User: How can a nanobody grip a site where nonpolar helix side chains and aromatic rings lie beside a polar, acidic N-terminal stretch? The target is a bacterial DNA base-flipping protein.

Target: MDNHDSFPQRVYQIVAAIPEGYVTTYGEIAALAGSPRAARQVGGVLKRLPEGSRLPWHRVVNRQGVISLTGPDLQRQRQALLSEGVMVSGDGHIDMLRYRWRY

Starting nanobody: QVQLVETGGGLVQPGGSLRLSCTASGYSSFVLMMNWVRQAPGKGLEWLSGIAVFINKTYYVDSVKGRFTISRDNAKNTLYLQMNSLQPDDTAVYFCARSLSLRPSVEGIAYWGQGTQVTVSS

Computed backbone of the complex, before any changes:
């Protein structure tokens, strides 16, 4: 009985803890939240963030190290990562060996 | 909110062993890591060891690696630090701590215990 926060609250706290210059995956966040099979649910939680949220959701990518958004949203996430020193290809690929959050 | 209480400190001879316990009670918000931190007389806080709550990964500062072992008992809400081969330089107040960071540092510590004194002296 050591944690009373909801799953969305745990996701928010984990995402807030991702350091600048690094990325992680939906699956890793699910594991850190204590629900390792809930990667899709992590995606749903982040999708419902209000416009202008200060949570660094842009540091979250899929298992293959690819931005899962398309079009203008991909470019917005890509630009946010580039501004933090994370190299991102034009189609949203990231070298996870170099940029994955290590702890 | 959460109350963290350390026990098991005391006086021990060089080369000796102690086991510290930290029992948690009350309401606890989500944290990423449970930690042991110490403060030697006249010195700053030194992070020693941590365990990532849901992935059971343990971490140690190099100076205690191989001598200290962190563990936990979730049923008892208790965190442990087994300290072997103690030396006078290990004399300090030892704190149980919980953090919102996975960095091996005192940054991001949200909850602190009151501390327990460990004195290693011949």
């Amino acid at each position: 009985m050591d944690n009373h926060d909801s799953f969305p609250q745990r996701v928010y706290q984990i995402v807030a803890a991702i350091p600048e210059g690094y990325v992680t995956t939906y699956g890793e966040i699910a594991a850190l939240a204590g629900s390792p099979r809930a990667a899709r649910q992590v995606g749903g939680v982040l999708k419902r963030l209000p416009e202008g949220s200060r949570l660094p959701w842009h540091r979250v990518v899929n298992r293959q190290g690819v931005i899962s958004l398309t079009g203008p949203d991909l470019q917005r996430q890509r630009q946010a990562l580039l501004s933090e020193g994370v190299m991102v290809s034009g189609d949203g690929h990231i070298d996870m060996l170099r940029y994955r959050w290590r702890y | 909110q959460v109350q963290l209480v350390e026990t098991g400190g005391g006086l021990v001879q060089p080369g000796g062993s102690l086991r510290l316990s930290c029992t948690a009670s009350g309401y606890s918000s989500f944290v990423l890591m449970m930690n042991w931190v110490r403060q030697a007389p006249g010195k700053g806080l030194e992070w020693l060891s941590g365990i990532a709550v849901f992935i059971n990964k343990t971490y140690y500062v190099d100076s205690v690696k191989g001598r200290f072992t962190i563990s936990r008992d979730n049923a008892k809400n208790t965190l442990y630090l087994q300290m072997n081969s103690l030396q006078p330089d290990d004399t300090a107040v030892y704190f149980c701590a919980r953090s919102l960071s996975l960095r091996p540092s005192v940054e991001g510590i949200a909850y602190w215990g009151q501390g327990t004194q460990v004195t290693v002296s011949s």

Advisor: It has to cover the nonpolar surface while leaving polar groups with partners or water. All structures and outcomes here are computed predictions, not measured results, so effects on binding are presumably reasonable guesses. Numbering is sequential along each chain, not an antibody scheme, and all edits are to the binder. Each trial is compared with the baseline, the best design so far.

User: What does Lys57Phe + Leu102Val do?

Advisor: The calculation disfavors it. Lys57 in CDR2 hydrogen-bonds to the backbone of target Tyr103, and Leu102 in CDR3 rests against target Leu32, Trp101 and Tyr103. Phenylalanine's side chain cannot donate that bond and valine has less reach, so either could be why the variant has no reliable placement.

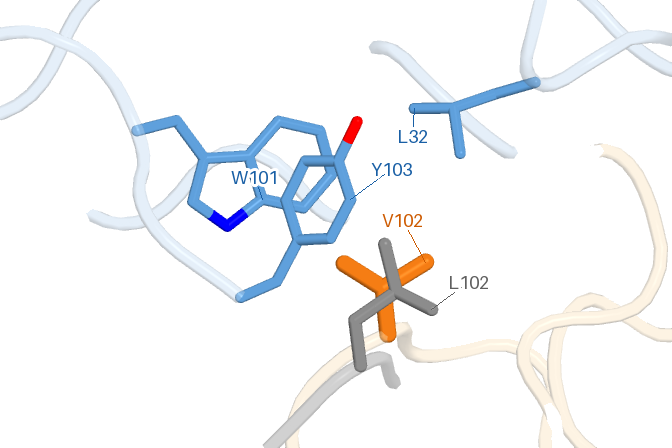
Leu102Val overlaid on the earlier pose, with the old side chain gray, the new one orange, and target Leu32, Trp101 and Tyr103 blue. Throughout, dashed lines are the polar contacts of just the one model drawn; the text counts only contacts that most of the models share.

User: And Tyr59Phe + Leu102Ile?

Advisor: This pair is disfavored too, and its docking is uncertain. Tyr59 in CDR2, which lies against target Tyr103, loses its hydroxyl, while isoleucine moves the branch at 102 toward the backbone. This trial alone cannot separate their effects.

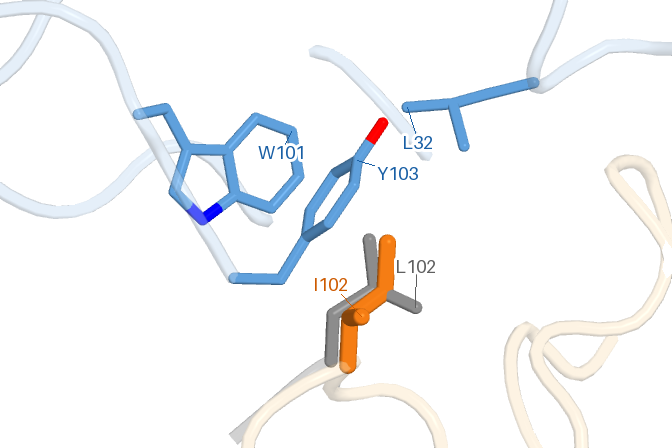
Leu102Ile beside target Leu32, Trp101 and Tyr103.

User: What about Ser29Thr + Leu100Asn?

Advisor: It is disfavored. Ser29 in CDR1 only grazes target Asp2, Asn3 and Asp5, as Leu100 in CDR3 does target Gln13 and Ala17. Such light contacts do not explain why no dependable pose emerges.

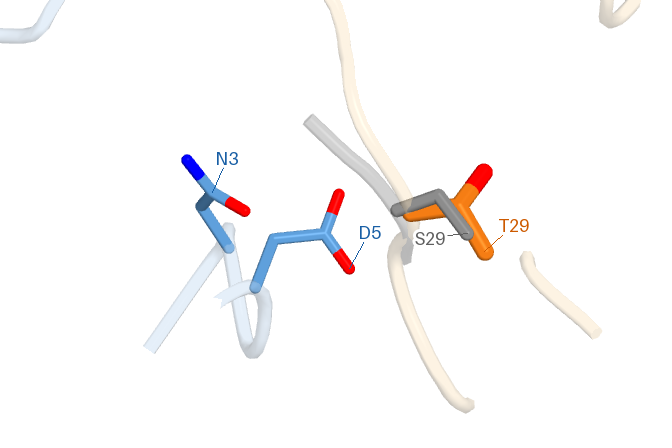
Ser29Thr overlaid on the earlier pose, near target Asn3 and Asp5.

User: How does Phe30Glu + Leu100Phe fare?

Advisor: The calculation disfavors it and cannot place it confidently. Phe30 in CDR1 nestles among target Asn3, Asp5, Arg10, Gln13 and Ile14. Glutamate would put a negative charge near Asp5 and nonpolar Ile14, a plausible cost, though the added bulk at 100 may contribute.

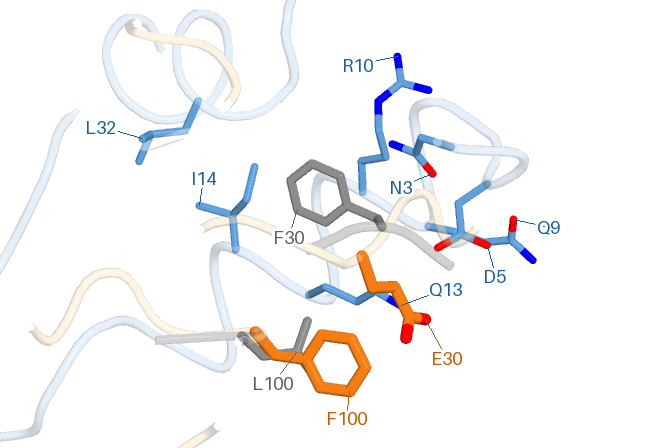
Phe30Glu + Leu100Phe overlaid on the earlier pose, near target Asp5, Arg10, Gln13 and Ile14.

User: And Phe30Leu + Tyr59Arg?

Advisor: Also disfavored, with no trustworthy pose. Leucine keeps position 30 nonpolar but lacks the ring's flat face, and arginine puts a flexible, charged chain where a ring meets target Tyr103. Either lost ring could matter.

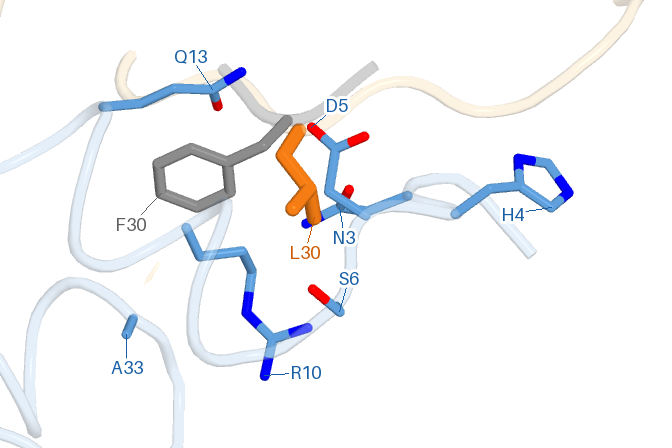
Phe30Leu overlaid on the earlier pose, among target Asn3, Asp5, Arg10 and Gln13.

User: What happens with Tyr27Phe?

Advisor: The edit is disfavored. Tyr27 in CDR1 leans on target His4, and removing just its hydroxyl leaves the docking uncertain. The hydroxyl may suit these polar surroundings, but no specific hydrogen bond accounts for the result.

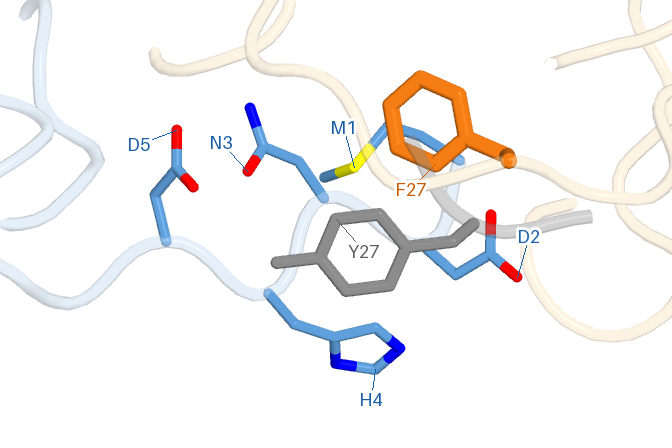
Tyr27Phe beside target Met1 through Asp5.

User: What about Phe54Tyr + Tyr59Met?

Advisor: This combination is disfavored, and its position on the target is unclear. Phe54 in CDR2 sits against target Leu32, Ala33 and Gly34, and tyrosine keeps that ring while adding a hydroxyl. Methionine at 59 gives up the ring facing target Tyr103, which may be the greater cost, though the trial does not isolate it.

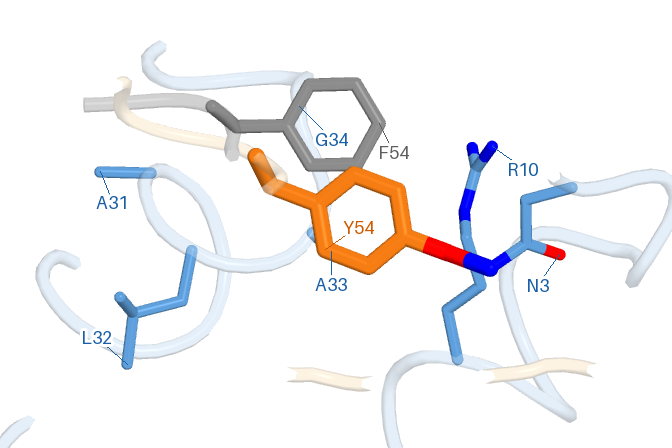
Phe54Tyr near target Ala31, Leu32, Ala33 and Gly34.

User: And Tyr27Ser + Ser29Leu?

Advisor: The calculation disfavors this pair and finds no convincing placement. Serine gives up the ring against target His4, while leucine brings a greasy group toward target Asp2, Asn3 and Asp5. Both are plausible costs.

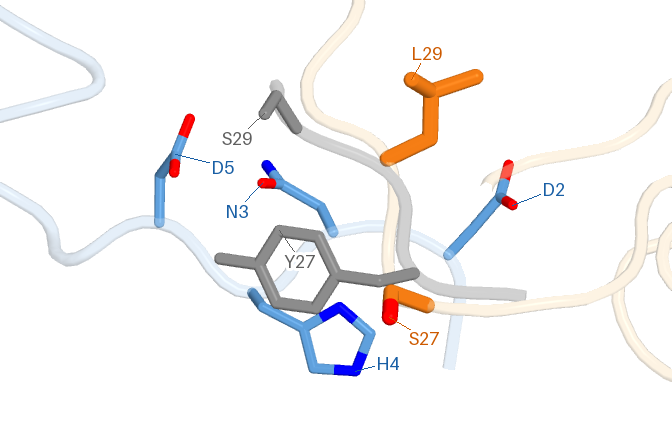
Tyr27Ser + Ser29Leu overlaid on the earlier pose, near target Asp2, Asn3, His4 and Asp5.

User: What does Ser28Ile + Phe30Glu do?

Advisor: It is disfavored, again without a reliable pose. Ser28 in CDR1 hydrogen-bonds to the backbone of target Asp2, which isoleucine's side chain cannot do. Glutamate also replaces the ring beside target Ile14, so neither edit can be singled out.

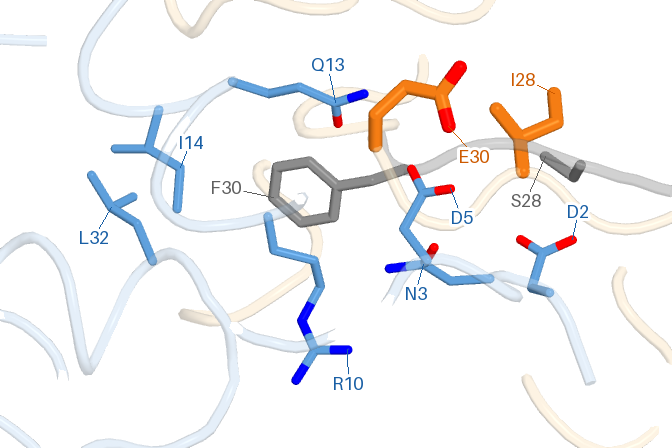
Ser28Ile + Phe30Glu overlaid on the earlier pose, near target Asp2, Asp5, Arg10 and Ile14.

User: How does Tyr59Phe fare alone?

Advisor: It is strongly favored and becomes the baseline. The ring still meets target Tyr103, and binder Phe30 gains a contact with target Ala33. Losing the hydroxyl perhaps lets the interface settle more closely. In hindsight, Leu102Ile is the likely liability in the earlier pairing.

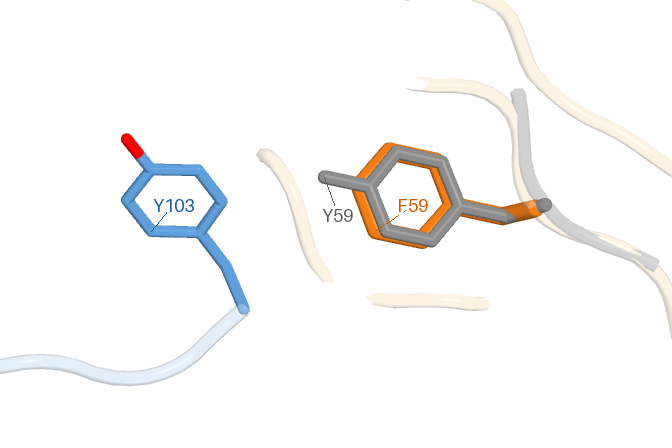
Tyr59Phe beside target Tyr103.

User: What about Phe30Gly?

Advisor: The calculation strongly disfavors it. Glycine leaves no side chain to fill the space among target Asn3, Asp5, Arg10, Gln13, Ile14 and Ala33, and the docking becomes uncertain. This single edit suggests that the ring is an anchor.

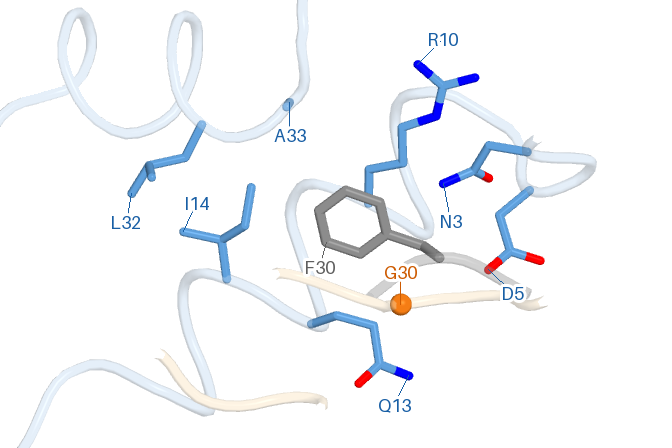
Phe30Gly overlaid on the earlier pose, among target Arg10, Gln13, Ile14 and Ala33.

User: And Arg103Val?

Advisor: It is strongly disfavored. Binder Arg103 in CDR3 merely brushes target Pro19, and valine makes no lasting contact. The contacts do not explain so large an effect, though a change in loop shape might.

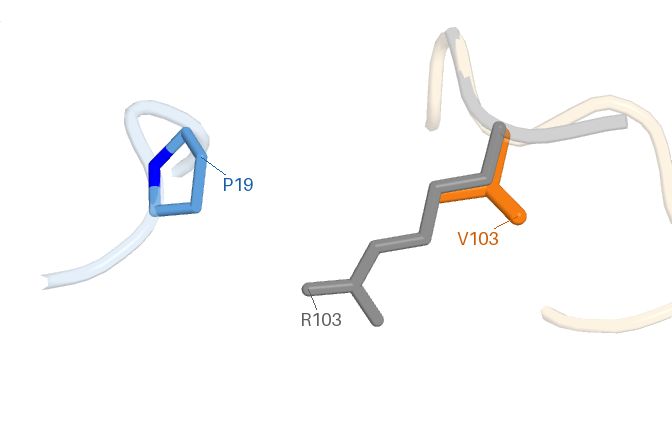
Arg103Val near target Pro19.

User: What happens with Phe54Tyr + Leu100Lys?

Advisor: The calculation favors it, and both edits join the baseline. Tyr54 keeps the ring against target Leu32, Ala33 and Gly34. Lys100 hydrogen-bonds to target Gln13, which leucine only skims. An amine suits that amide, but neither edit is tested alone.

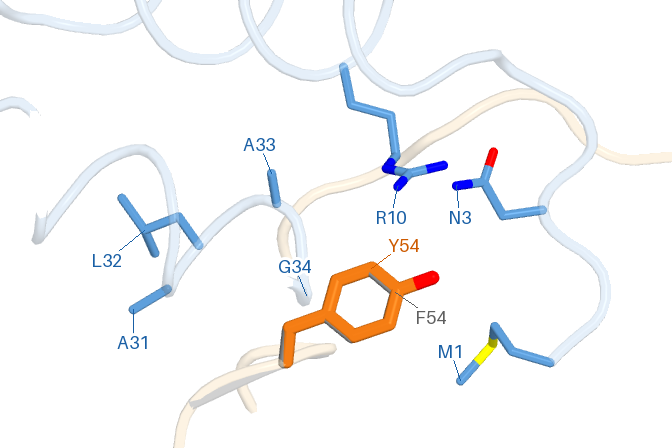
Phe54Tyr beside target Asn3, Leu32, Ala33 and Gly34.

User: And Met33Leu?

Advisor: The calculation is about indifferent, so the baseline stays. Neither side chain at this CDR1 position steadily touches the target. The bond from binder Lys100 to target Gln13 disappears, suggesting that it is not essential.

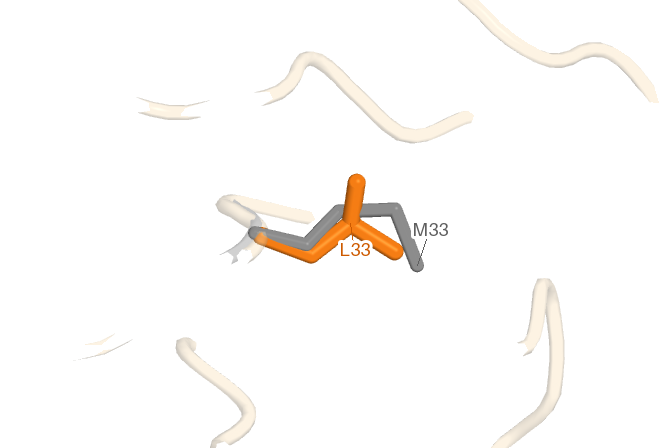
Met33Leu, with no target residue close enough to be drawn.

User: How does Met34Thr + Ala52Ile fare?

Advisor: The pair is favored and carried forward. Unlike alanine, Ile52 in CDR2 reaches target Leu32 and Tyr103. Thr34 in CDR1 picks up a faint contact with target Met1, and binder Tyr54 gains a hydrogen bond to target Asn3. Fuller nonpolar packing is a plausible reason, though the credit cannot be divided.

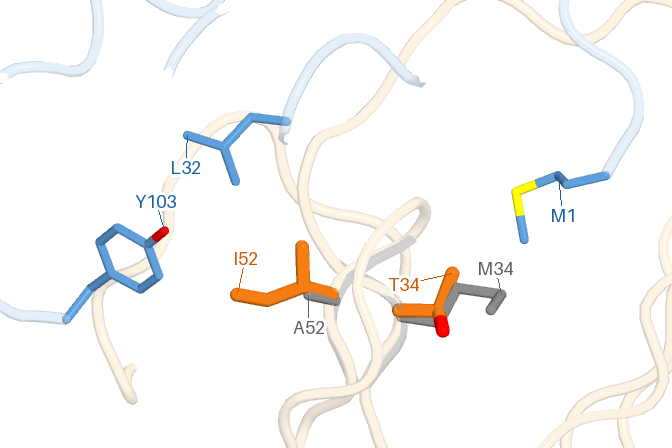
Met34Thr + Ala52Ile with target Met1, Leu32 and Tyr103.

User: What about Gly26Thr + Ile55Ala?

Advisor: It is strongly disfavored. Ile55 in CDR2 presses on target Ala31 and Leu32, which alanine hardly reaches, and Thr26 in CDR1 loses glycine's light touch on target His4. The pose shifts: binder Tyr27 and Ser28 let go of His4, while binder Val53 and Tyr54 pick up target Asp2 and Asp5, respectively. Lost bulk at 55 or lost flexibility at 26 could be responsible.

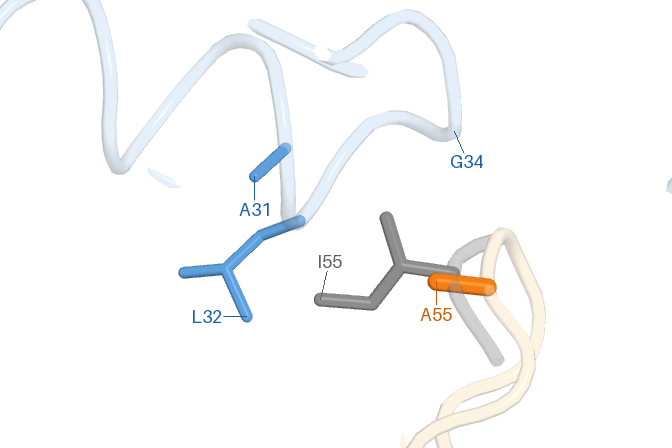
Ile55Ala near target Ala31, Leu32 and Gly34, with the old binder overlaid on the new pose.

User: Which design is best overall?

Advisor: The one carrying Met34Thr + Ala52Ile + Phe54Tyr + Tyr59Phe + Leu100Lys. It is strongly favored over the start, and its interface is predicted with confidence.

Final design: QVQLVETGGGLVQPGGSLRLSCTASGYSSFVLMTNWVRQAPGKGLEWLSGIIVYINKTFYVDSVKGRFTISRDNAKNTLYLQMNSLQPDDTAVYFCARSKSLRPSVEGIAYWGQGTQVTVSS

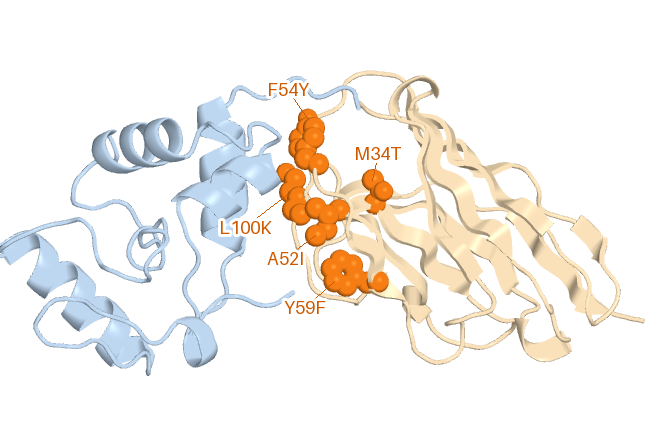
The whole final complex, with the target pale blue, the binder pale orange and side chains that differ from the start as orange spheres.

User: What does this target want from a binder?

Advisor: The predictions favor binder Phe30 between the target's N-terminal stretch and the helix bearing Arg10, Gln13 and Ile14, with binder Tyr27 and Ser28 holding target Asp2 and His4. Around target Leu32, Trp101 and Tyr103, they favor a nonpolar cover of binder Ile52, Ile55, Phe59 and Leu102, with Tyr54 offering both a ring and a hydrogen bond. Phe59 is the only gain shown by a single edit. Lys100 is acceptable, although its bond to target Gln13 is absent from the final interface.

They disfavor stripping the ring from position 30, removing the hydroxyl at 27 and replacing binder Arg103 with valine. Paired edits also caution, less conclusively, against shrinking Ile55 or putting a beta-branched residue at 102.